Substitutions in a nanobody against the thioredoxin domain of Caenorhabditis elegans TXNDC9

A histidine on one of the target's helices marked the site, with charged residues and hydrophobic loop side chains nearby. The target was the thioredoxin domain of C. elegans thioredoxin domain-containing protein 9, and the binder was a nanobody, numbered sequentially along its chain. All structures and outcomes here were computed predictions about the interface, and none was measured.

Target sequence: YEEVADEKEFFEATKKSDKVVCLFYLPGNFRCKIVDKHFEILARKHVGTRFIHVNAEKVHFLTTRLNIRVIPSIAIVVKQQTVDYIRGFDELGGKDEFTTETMENRLARSEV

Starting nanobody: QVQLVESGGGLVQAGGSLRLSCAASESVSSIYTMGWFRQAPGPEREFVATIRWSDGITYYRNSVKGRFTISRDNAKNTVYLQMNNMKPEDTAVYYCAALIQIPGRPDEYKYYWGQGTQVTVSS

Co-folded model of the target and the binder:
């Protein structure tokens, strides 16, 4: 589970891996920390999927390009195409307390 | 409805200075960050500088460090960019940008853009 610094590094990661899951985060945001914990686990389990995060404060052009309007958001990129998004926690039960399996099942809709 | 209004763009000679201002419309919703992004002629789009509202932590693009200073006025919901020692490569449309809390949704933030202001540095 790795940090990318900017838009350039984001696109480089999507070129190197057919399956990328990206958290757009804010430092100190509690919900983003919850996602970080789940992604640390899932990155070890799903070795064919590249899990990354990027500081949303620095990538307004990227988020505009990807049609990401809210933070936290998760973009799912398969073969350099953004195929799905998870915006906030509404699809994860709408609460801070969801299991790693709940996240894993949501990501599996895009075979990541 | 949150709106970002930029001012202060224009034409300046190389080595000169400009100061950009951007005010968020009245709303007191918690601002997480405000800052500046630019699009040069052609495809280049660049992060320039941001300031975090709560603690004043700043981020700068390396090429502007030491020349540009971002600051804020919390009472006016306004961010400023002081641009000194400007170079022709700084020529771009400068966009004000913000991440602002969604009303009624703690820990969720929405992106906002201004309309952009042209900055031209002549040699």
């Amino acid at each position: 589970y790795e940090e990318v610094a900017d838009e350039k590094e984001f696109f480089e990661a999507t070129k190197k891996s057919d399956k990328v899951v990206c958290l757009f985060y804010l430092p100190g945001n509690f919900r983003c920390k919850i996602v970080d914990k789940h992604f640390e686990i899932l990155a070890r389990k799903h070795v064919g999927t590249r899990f990354i995060h990027v500081n949303a404060e620095k990538v307004h052009f990227l988020t505009t390009r990807l049609n990401i309007r809210v933070i936290p958001s998760i973009a799912i990129v398969v073969k350099q195409q953004t195929v799905d998004y998870i915006r906030g926690f509404d699809e994860l039960g709408g609460k801070d307390e969801f299991t790693t399996e709940t996240m894993e099942n949501r990501l599996a809709r895009s075979e990541v | 409805q949150v709106q970002l209004v930029e001012s202060g763009g224009g034409l300046v000679q190389a080595g000169g200075s400009l100061r950009l201002s951007c005010a968020a419309s009245e709303s007191v919703s918690s601002i997480y960050t405000m800052g500046w992004f630019r699009q040069a002629p052609g495809p280049e789009r660049e992060f320039v500088a941001t300031i975090r509202w709560s603690d004043g932590i700043t981020y700068y693009r390396n090429s502007v460090k030491g020349r540009f200073t971002i600051s804020r006025d919390n009472a006016k919901n306004t961010v400023y960019l002081q641009m000194n020692n400007m170079k022709p490569e700084d020529t771009a449309v400068y966009y004000c940008a913000a991440l602002i809390q969604i009303p009624g949704r703690p820990d969720e933030y929405k992106y906002y853009w201004g309309q952009g202001t042209q900055v031209t540095v002549s040699s």

The histidine, target His60, initially lay against the nanobody's framework and CDR3. Each mutant was made from the best design so far, called the parent, and compared with it.

Tyr59Val replaced a CDR2 ring that rested on target Lys58. The substitution was predicted to impair binding. Valine kept no steady contact, and neighbouring packing rearranged, suggesting that it was too short to reach the lysine's hydrocarbon stem.

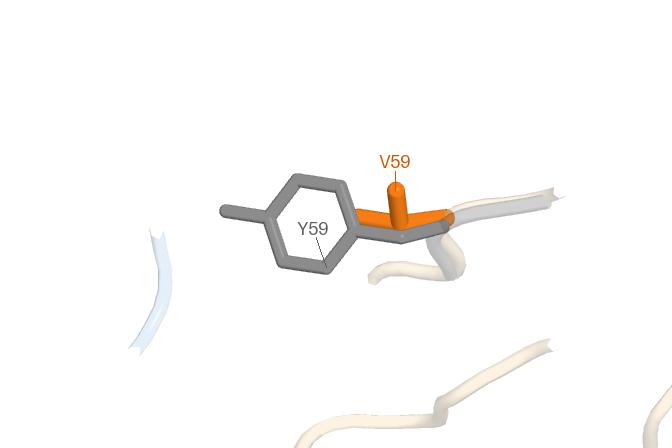
Tyr59Val, with the old side chain gray and the new one orange; target residues, blue in these close-ups, are too distant to appear here. Each close-up shows one of several predicted models, with close polar atoms joined by dashes; the text follows the consensus of the predictions, so the two can differ.

Tyr109Arg changed a CDR3 residue that lay against target Leu26 and made a backbone hydrogen bond with target Ile71. Applied to this binder, it yielded a far looser predicted complex. No reliable pose emerged. A flexible, charged side chain was presumably a poor match for these hydrophobic neighbours.

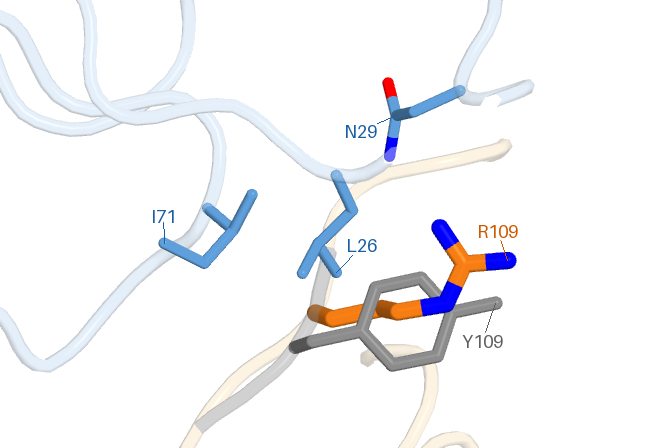
Tyr109Arg beside target Leu26, Asn29 and Ile71.

Tyr32Arg and Lys110Glu came together. In CDR1, Tyr32 touched target Leu26 and Glu57 and hydrogen-bonded to the backbone of target Pro27, while Lys110 in CDR3 only grazed target Arg69. The computed verdict was a loss. Arg32 kept the Leu26 and Pro27 contacts and formed a salt bridge with Glu57, and Glu110 remained peripheral. The contacts did not explain the loss, nor could this mutant assign it to either substitution.

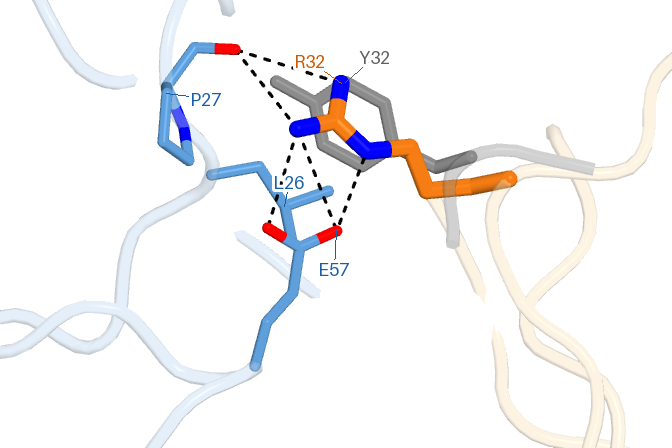
Tyr32Arg beside target Leu26, Pro27 and Glu57.

Tyr32Arg was then tried alone, removing the same ring from target Leu26, Pro27 and Glu57. It was expected to weaken binding. The mutant could not be placed with confidence, but the result suggested that arginine was enough to account for the preceding loss, perhaps because it covered the leucine less well than a ring.

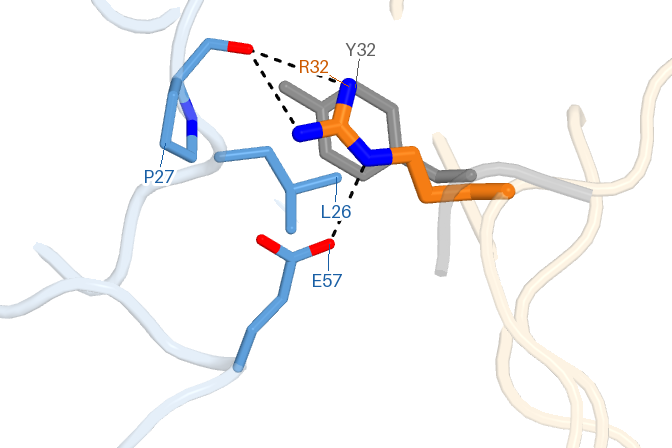
Tyr32Arg as a single substitution, with target Leu26, Pro27 and Glu57.

Tyr32Ala and Tyr109Trp altered both nanobody tyrosines that touched target Leu26. The pair yielded a much looser binder in the prediction. There was no dependable pose. Alanine may have left a gap or tryptophan may have crowded the site, and their effects could not be separated.

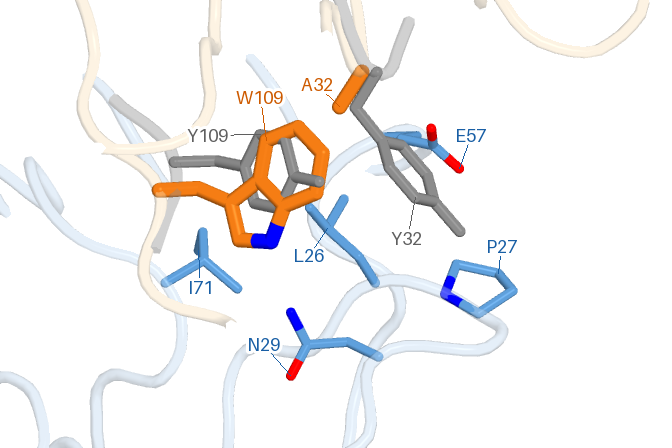
Tyr109Trp and Tyr32Ala with target Leu26, Pro27, Asn29, Glu57 and Ile71.

Leu99His and Tyr109Asn changed the CDR3 leucine lying on target Ala56 and His60, along with the tyrosine beside target Leu26 and Ile71. The predicted verdict was a large loss. Again the pose was uncertain. Both substitutions brought polar groups into hydrophobic packing, a plausible cost, though neither was isolated.

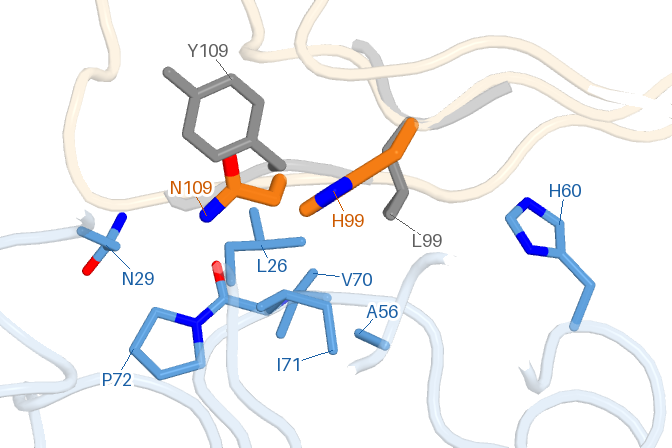
Leu99His and Tyr109Asn, overlaid on the parent's pose, near target Leu26, Ala56, His60 and Ile71.

Asp107Ser was paired with Lys110Glu. Asp107, in CDR3, lay against target Arg31 and hydrogen-bonded through its backbone to target Asn29, while Lys110 brushed target Arg69. Together the substitutions were predicted to improve binding, and this mutant became the parent. Serine kept the aspartate's contacts, and Glu110 lightly touched target Arg69 and Val70. Elsewhere, nanobody Phe47, Tyr59 and Leu99 gained packing on target His60, Glu57 and Leu26 respectively, while nanobody Thr33 left Glu57. Reversing the charge near Arg69 may have helped, but neither substitution could take the credit alone.

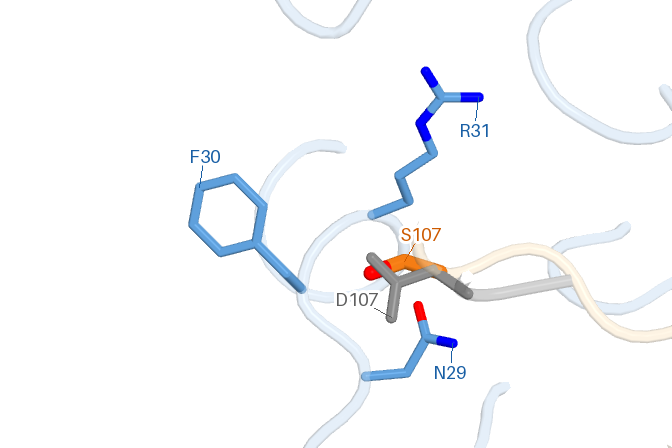
Asp107Ser beside target Asn29, Phe30 and Arg31.

Ser107Lys lengthened the side chain that now sat by target Asn29 and Arg31. Applied to the new parent, it yielded a looser modelled binder. Lysine kept the backbone bond and reached target Asp96 in a salt bridge, but it also put positive charge beside Arg31, and the recently gained packing disappeared. Repulsion and bulk may have outweighed the new bridge.

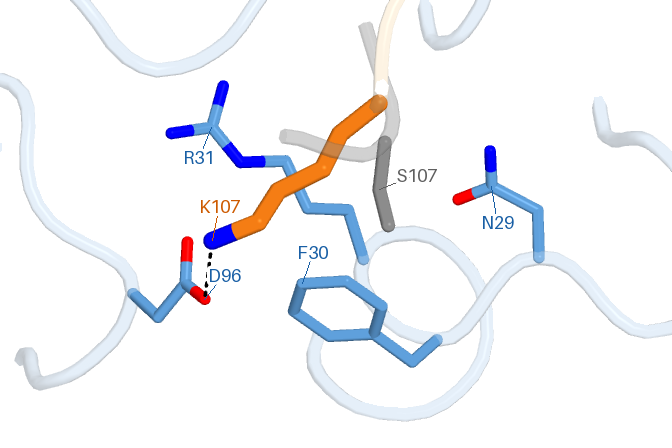
Ser107Lys with target Asn29, Phe30, Arg31 and Asp96.

Tyr111Phe removed the hydroxyl from a CDR3 residue that lay on target Ile68 and Arg69 and bonded to the Arg69 backbone through its own. The computed verdict was a loss. The pose shifted, the ring settled on target His60 and Thr63, and the backbone bond disappeared. The hydroxyl had no hydrogen bond of its own to the target in the parent, so any role for the extra reach or polarity was an inference.

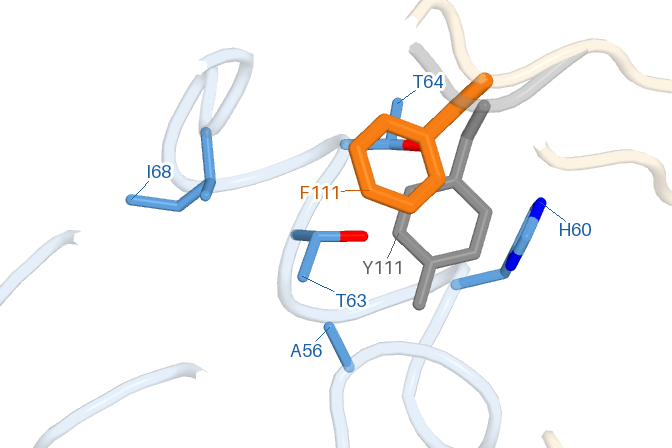
Tyr111Phe, with the parent overlaid on the new pose, near target His60, Thr63 and Ile68.

Tyr59Glu and Tyr111Thr removed a ring from target Glu57 and Lys58 and another from target Ile68 and Arg69. They were predicted to impair binding severely. In a shifted pose, Glu59 hardly reached Lys58, Thr111 touched only target His60, and nanobody Arg105 lost its salt bridge to target Asp90. Lost aromatic surface and an acid near Glu57 were both possible causes.

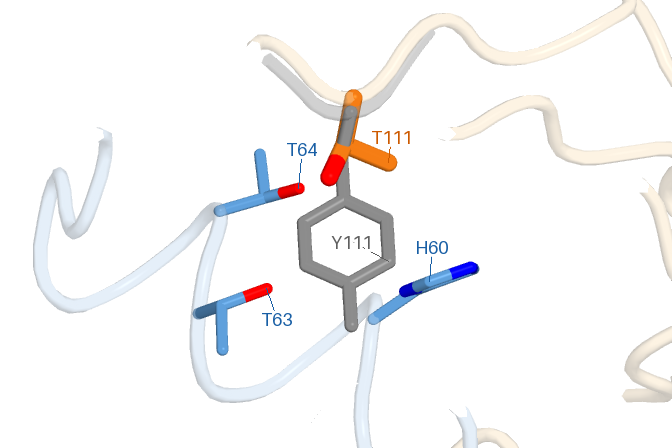
Tyr111Thr, with the parent overlaid on the new pose, near target His60, Thr63 and Thr64.

Tyr109Ile put a branched aliphatic residue in place of the ring that met target Leu26 and bonded by its backbone to target Ile71. It yielded a far weaker predicted binder. Isoleucine left Leu26 for target Arg69 and Ile71, and its backbone bond moved to Arg69. Hydrophobicity alone seemed insufficient; the tyrosine's shape may have held CDR3 in register with the target loop.

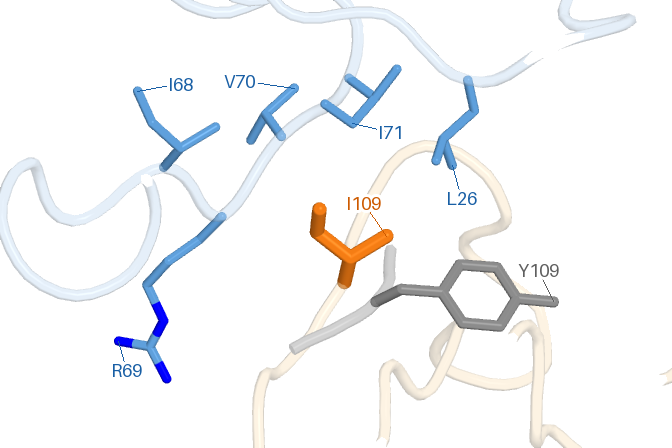
Tyr109Ile, with the parent overlaid on the new pose, near target Leu26, Arg69 and Ile71.

Tyr59Val was revisited in this parent, where the ring covered target Glu57 as well as Lys58. The predicted verdict was a loss. Valine again made no lasting contact, and little else changed, which supported insufficient reach as the reason.

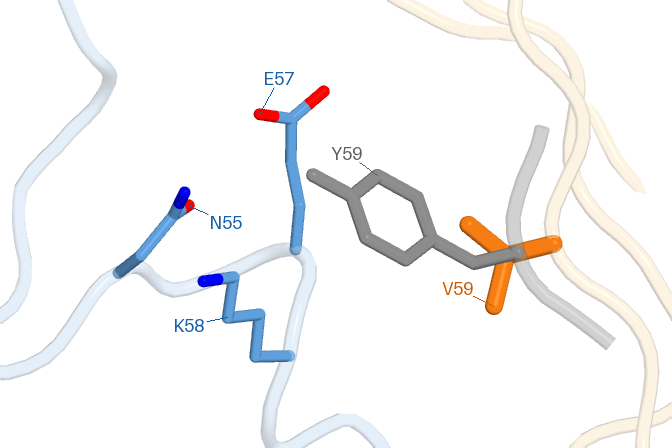
Tyr59Val with target Asn55, Glu57 and Lys58.

Tyr59Phe took only the hydroxyl from that ring on target Glu57 and Lys58. It made no real difference to predicted binding, and the parent was retained. Phenylalanine still lay on Glu57, though no longer on Lys58. Set against valine, this suggested that the ring mattered and the hydroxyl was dispensable.

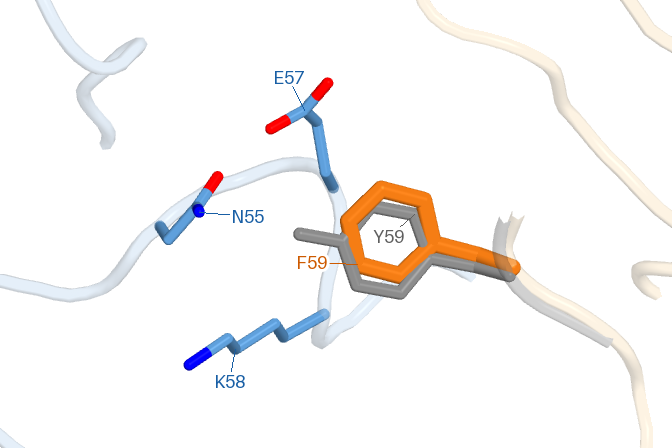
Tyr59Phe with target Asn55, Glu57 and Lys58.

Ser107Thr added a methyl group to the residue beside target Asn29 and Arg31. Applied to the parent, it yielded a looser computed complex. The pose moved, and threonine gave up both contacts for a backbone bond with target Ile71. Branching so near the backbone may have disturbed the loop, and with the lysine result this pointed to a preference for a small residue.

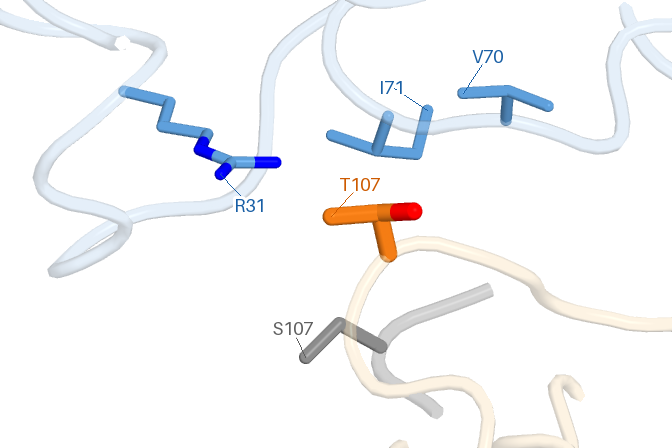
Ser107Thr, with the parent overlaid on the new pose, near target Arg31, Val70 and Ile71.

Gln101Glu placed an acid at a CDR3 position with no stable target contact. The computed verdict was a gain, and the substitution was carried forward. Glutamate made no stable contact either, so the contacts offered no explanation. Longer-range attraction to the target's arginines or an effect on loop shape remained conjecture.

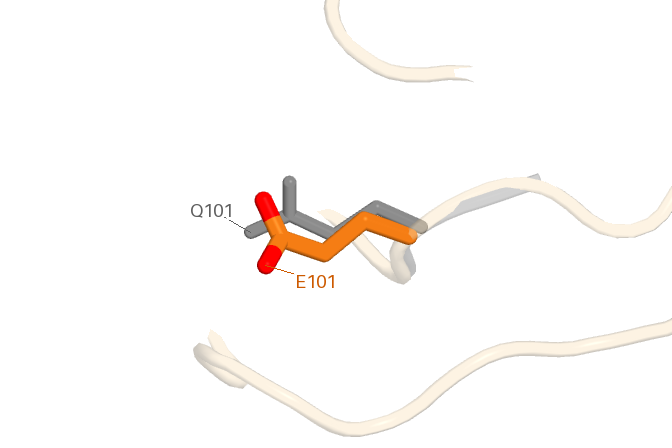
Gln101Glu, with no target residue near enough to be drawn.

Tyr32Arg was tried in the updated parent, where the tyrosine touched target Leu26 and hydrogen-bonded to the target's Pro27 backbone. It was predicted to impair binding. Arginine kept both contacts and added the salt bridge to target Glu57. An exposed salt bridge competes with water, and it may have been worth less than a rigid ring against the leucine.

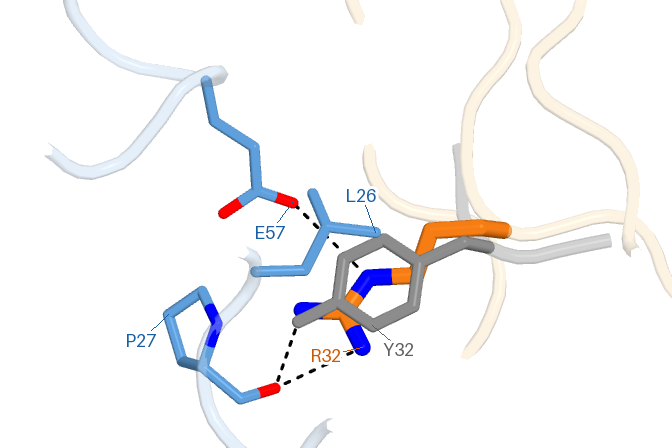
Tyr32Arg in the updated parent, with target Leu26, Pro27 and Glu57.

Tyr111Trp enlarged the ring that rested on target Ile68 and Arg69, next to the backbone bond with Arg69. It yielded a tighter predicted binder and was kept. Tryptophan preserved that bond and the Arg69 packing while exchanging Ile68 for target His60, and nanobody Glu110 settled onto target Val70. The larger ring apparently spanned helix and loop, whereas phenylalanine and threonine had reached His60 but let go of Arg69.

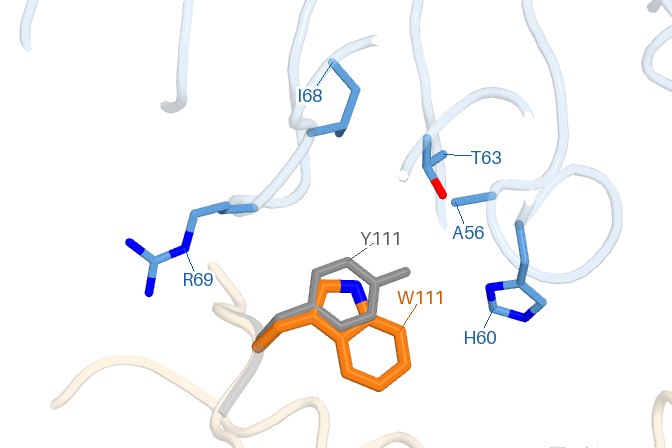
Tyr111Trp with target His60, Thr63, Ile68 and Arg69.

The best design overall carried Gln101Glu, Asp107Ser, Lys110Glu and Tyr111Trp. It was predicted to bind far better than the starting nanobody, with a confidently modelled interface.

Final nanobody: QVQLVESGGGLVQAGGSLRLSCAASESVSSIYTMGWFRQAPGPEREFVATIRWSDGITYYRNSVKGRFTISRDNAKNTVYLQMNNMKPEDTAVYYCAALIEIPGRPSEYEWYWGQGTQVTVSS

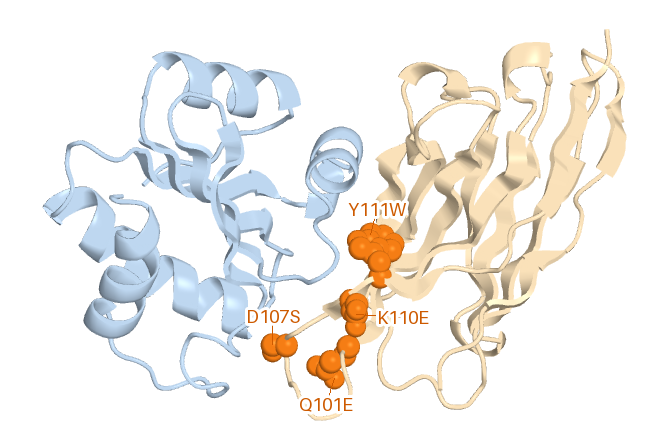
The final complex, with the target pale blue, the nanobody pale orange and the side chains that differ from the start as orange spheres.

Taken together, the predictions favored aromatic cover for the target and a CDR3 paired with the backbone of its Arg69 to Ile71 loop. Target Leu26 was best served by nanobody Tyr32 and Tyr109, supported by Leu99, and every mutant that replaced Tyr109 fared far worse. Nanobody position 111 favored tryptophan, bridging target His60 and Arg69, and position 59 accepted tyrosine or phenylalanine against target Glu57. Framework Phe37 and Phe47 also lay on His60, and nanobody Arg52, Arg105 and Glu108 formed salt bridges with target Glu57, Asp90 and Arg31 respectively, although none of these was varied.

The predictions also favored a small serine at nanobody position 107 and glutamate at 110, whose gain was seen only as a pair, and glutamate at 101 for reasons that stayed unclear. They disfavored lysine or threonine at 107, valine at 59, phenylalanine at 111, and arginine at 32 despite the salt bridge it could offer.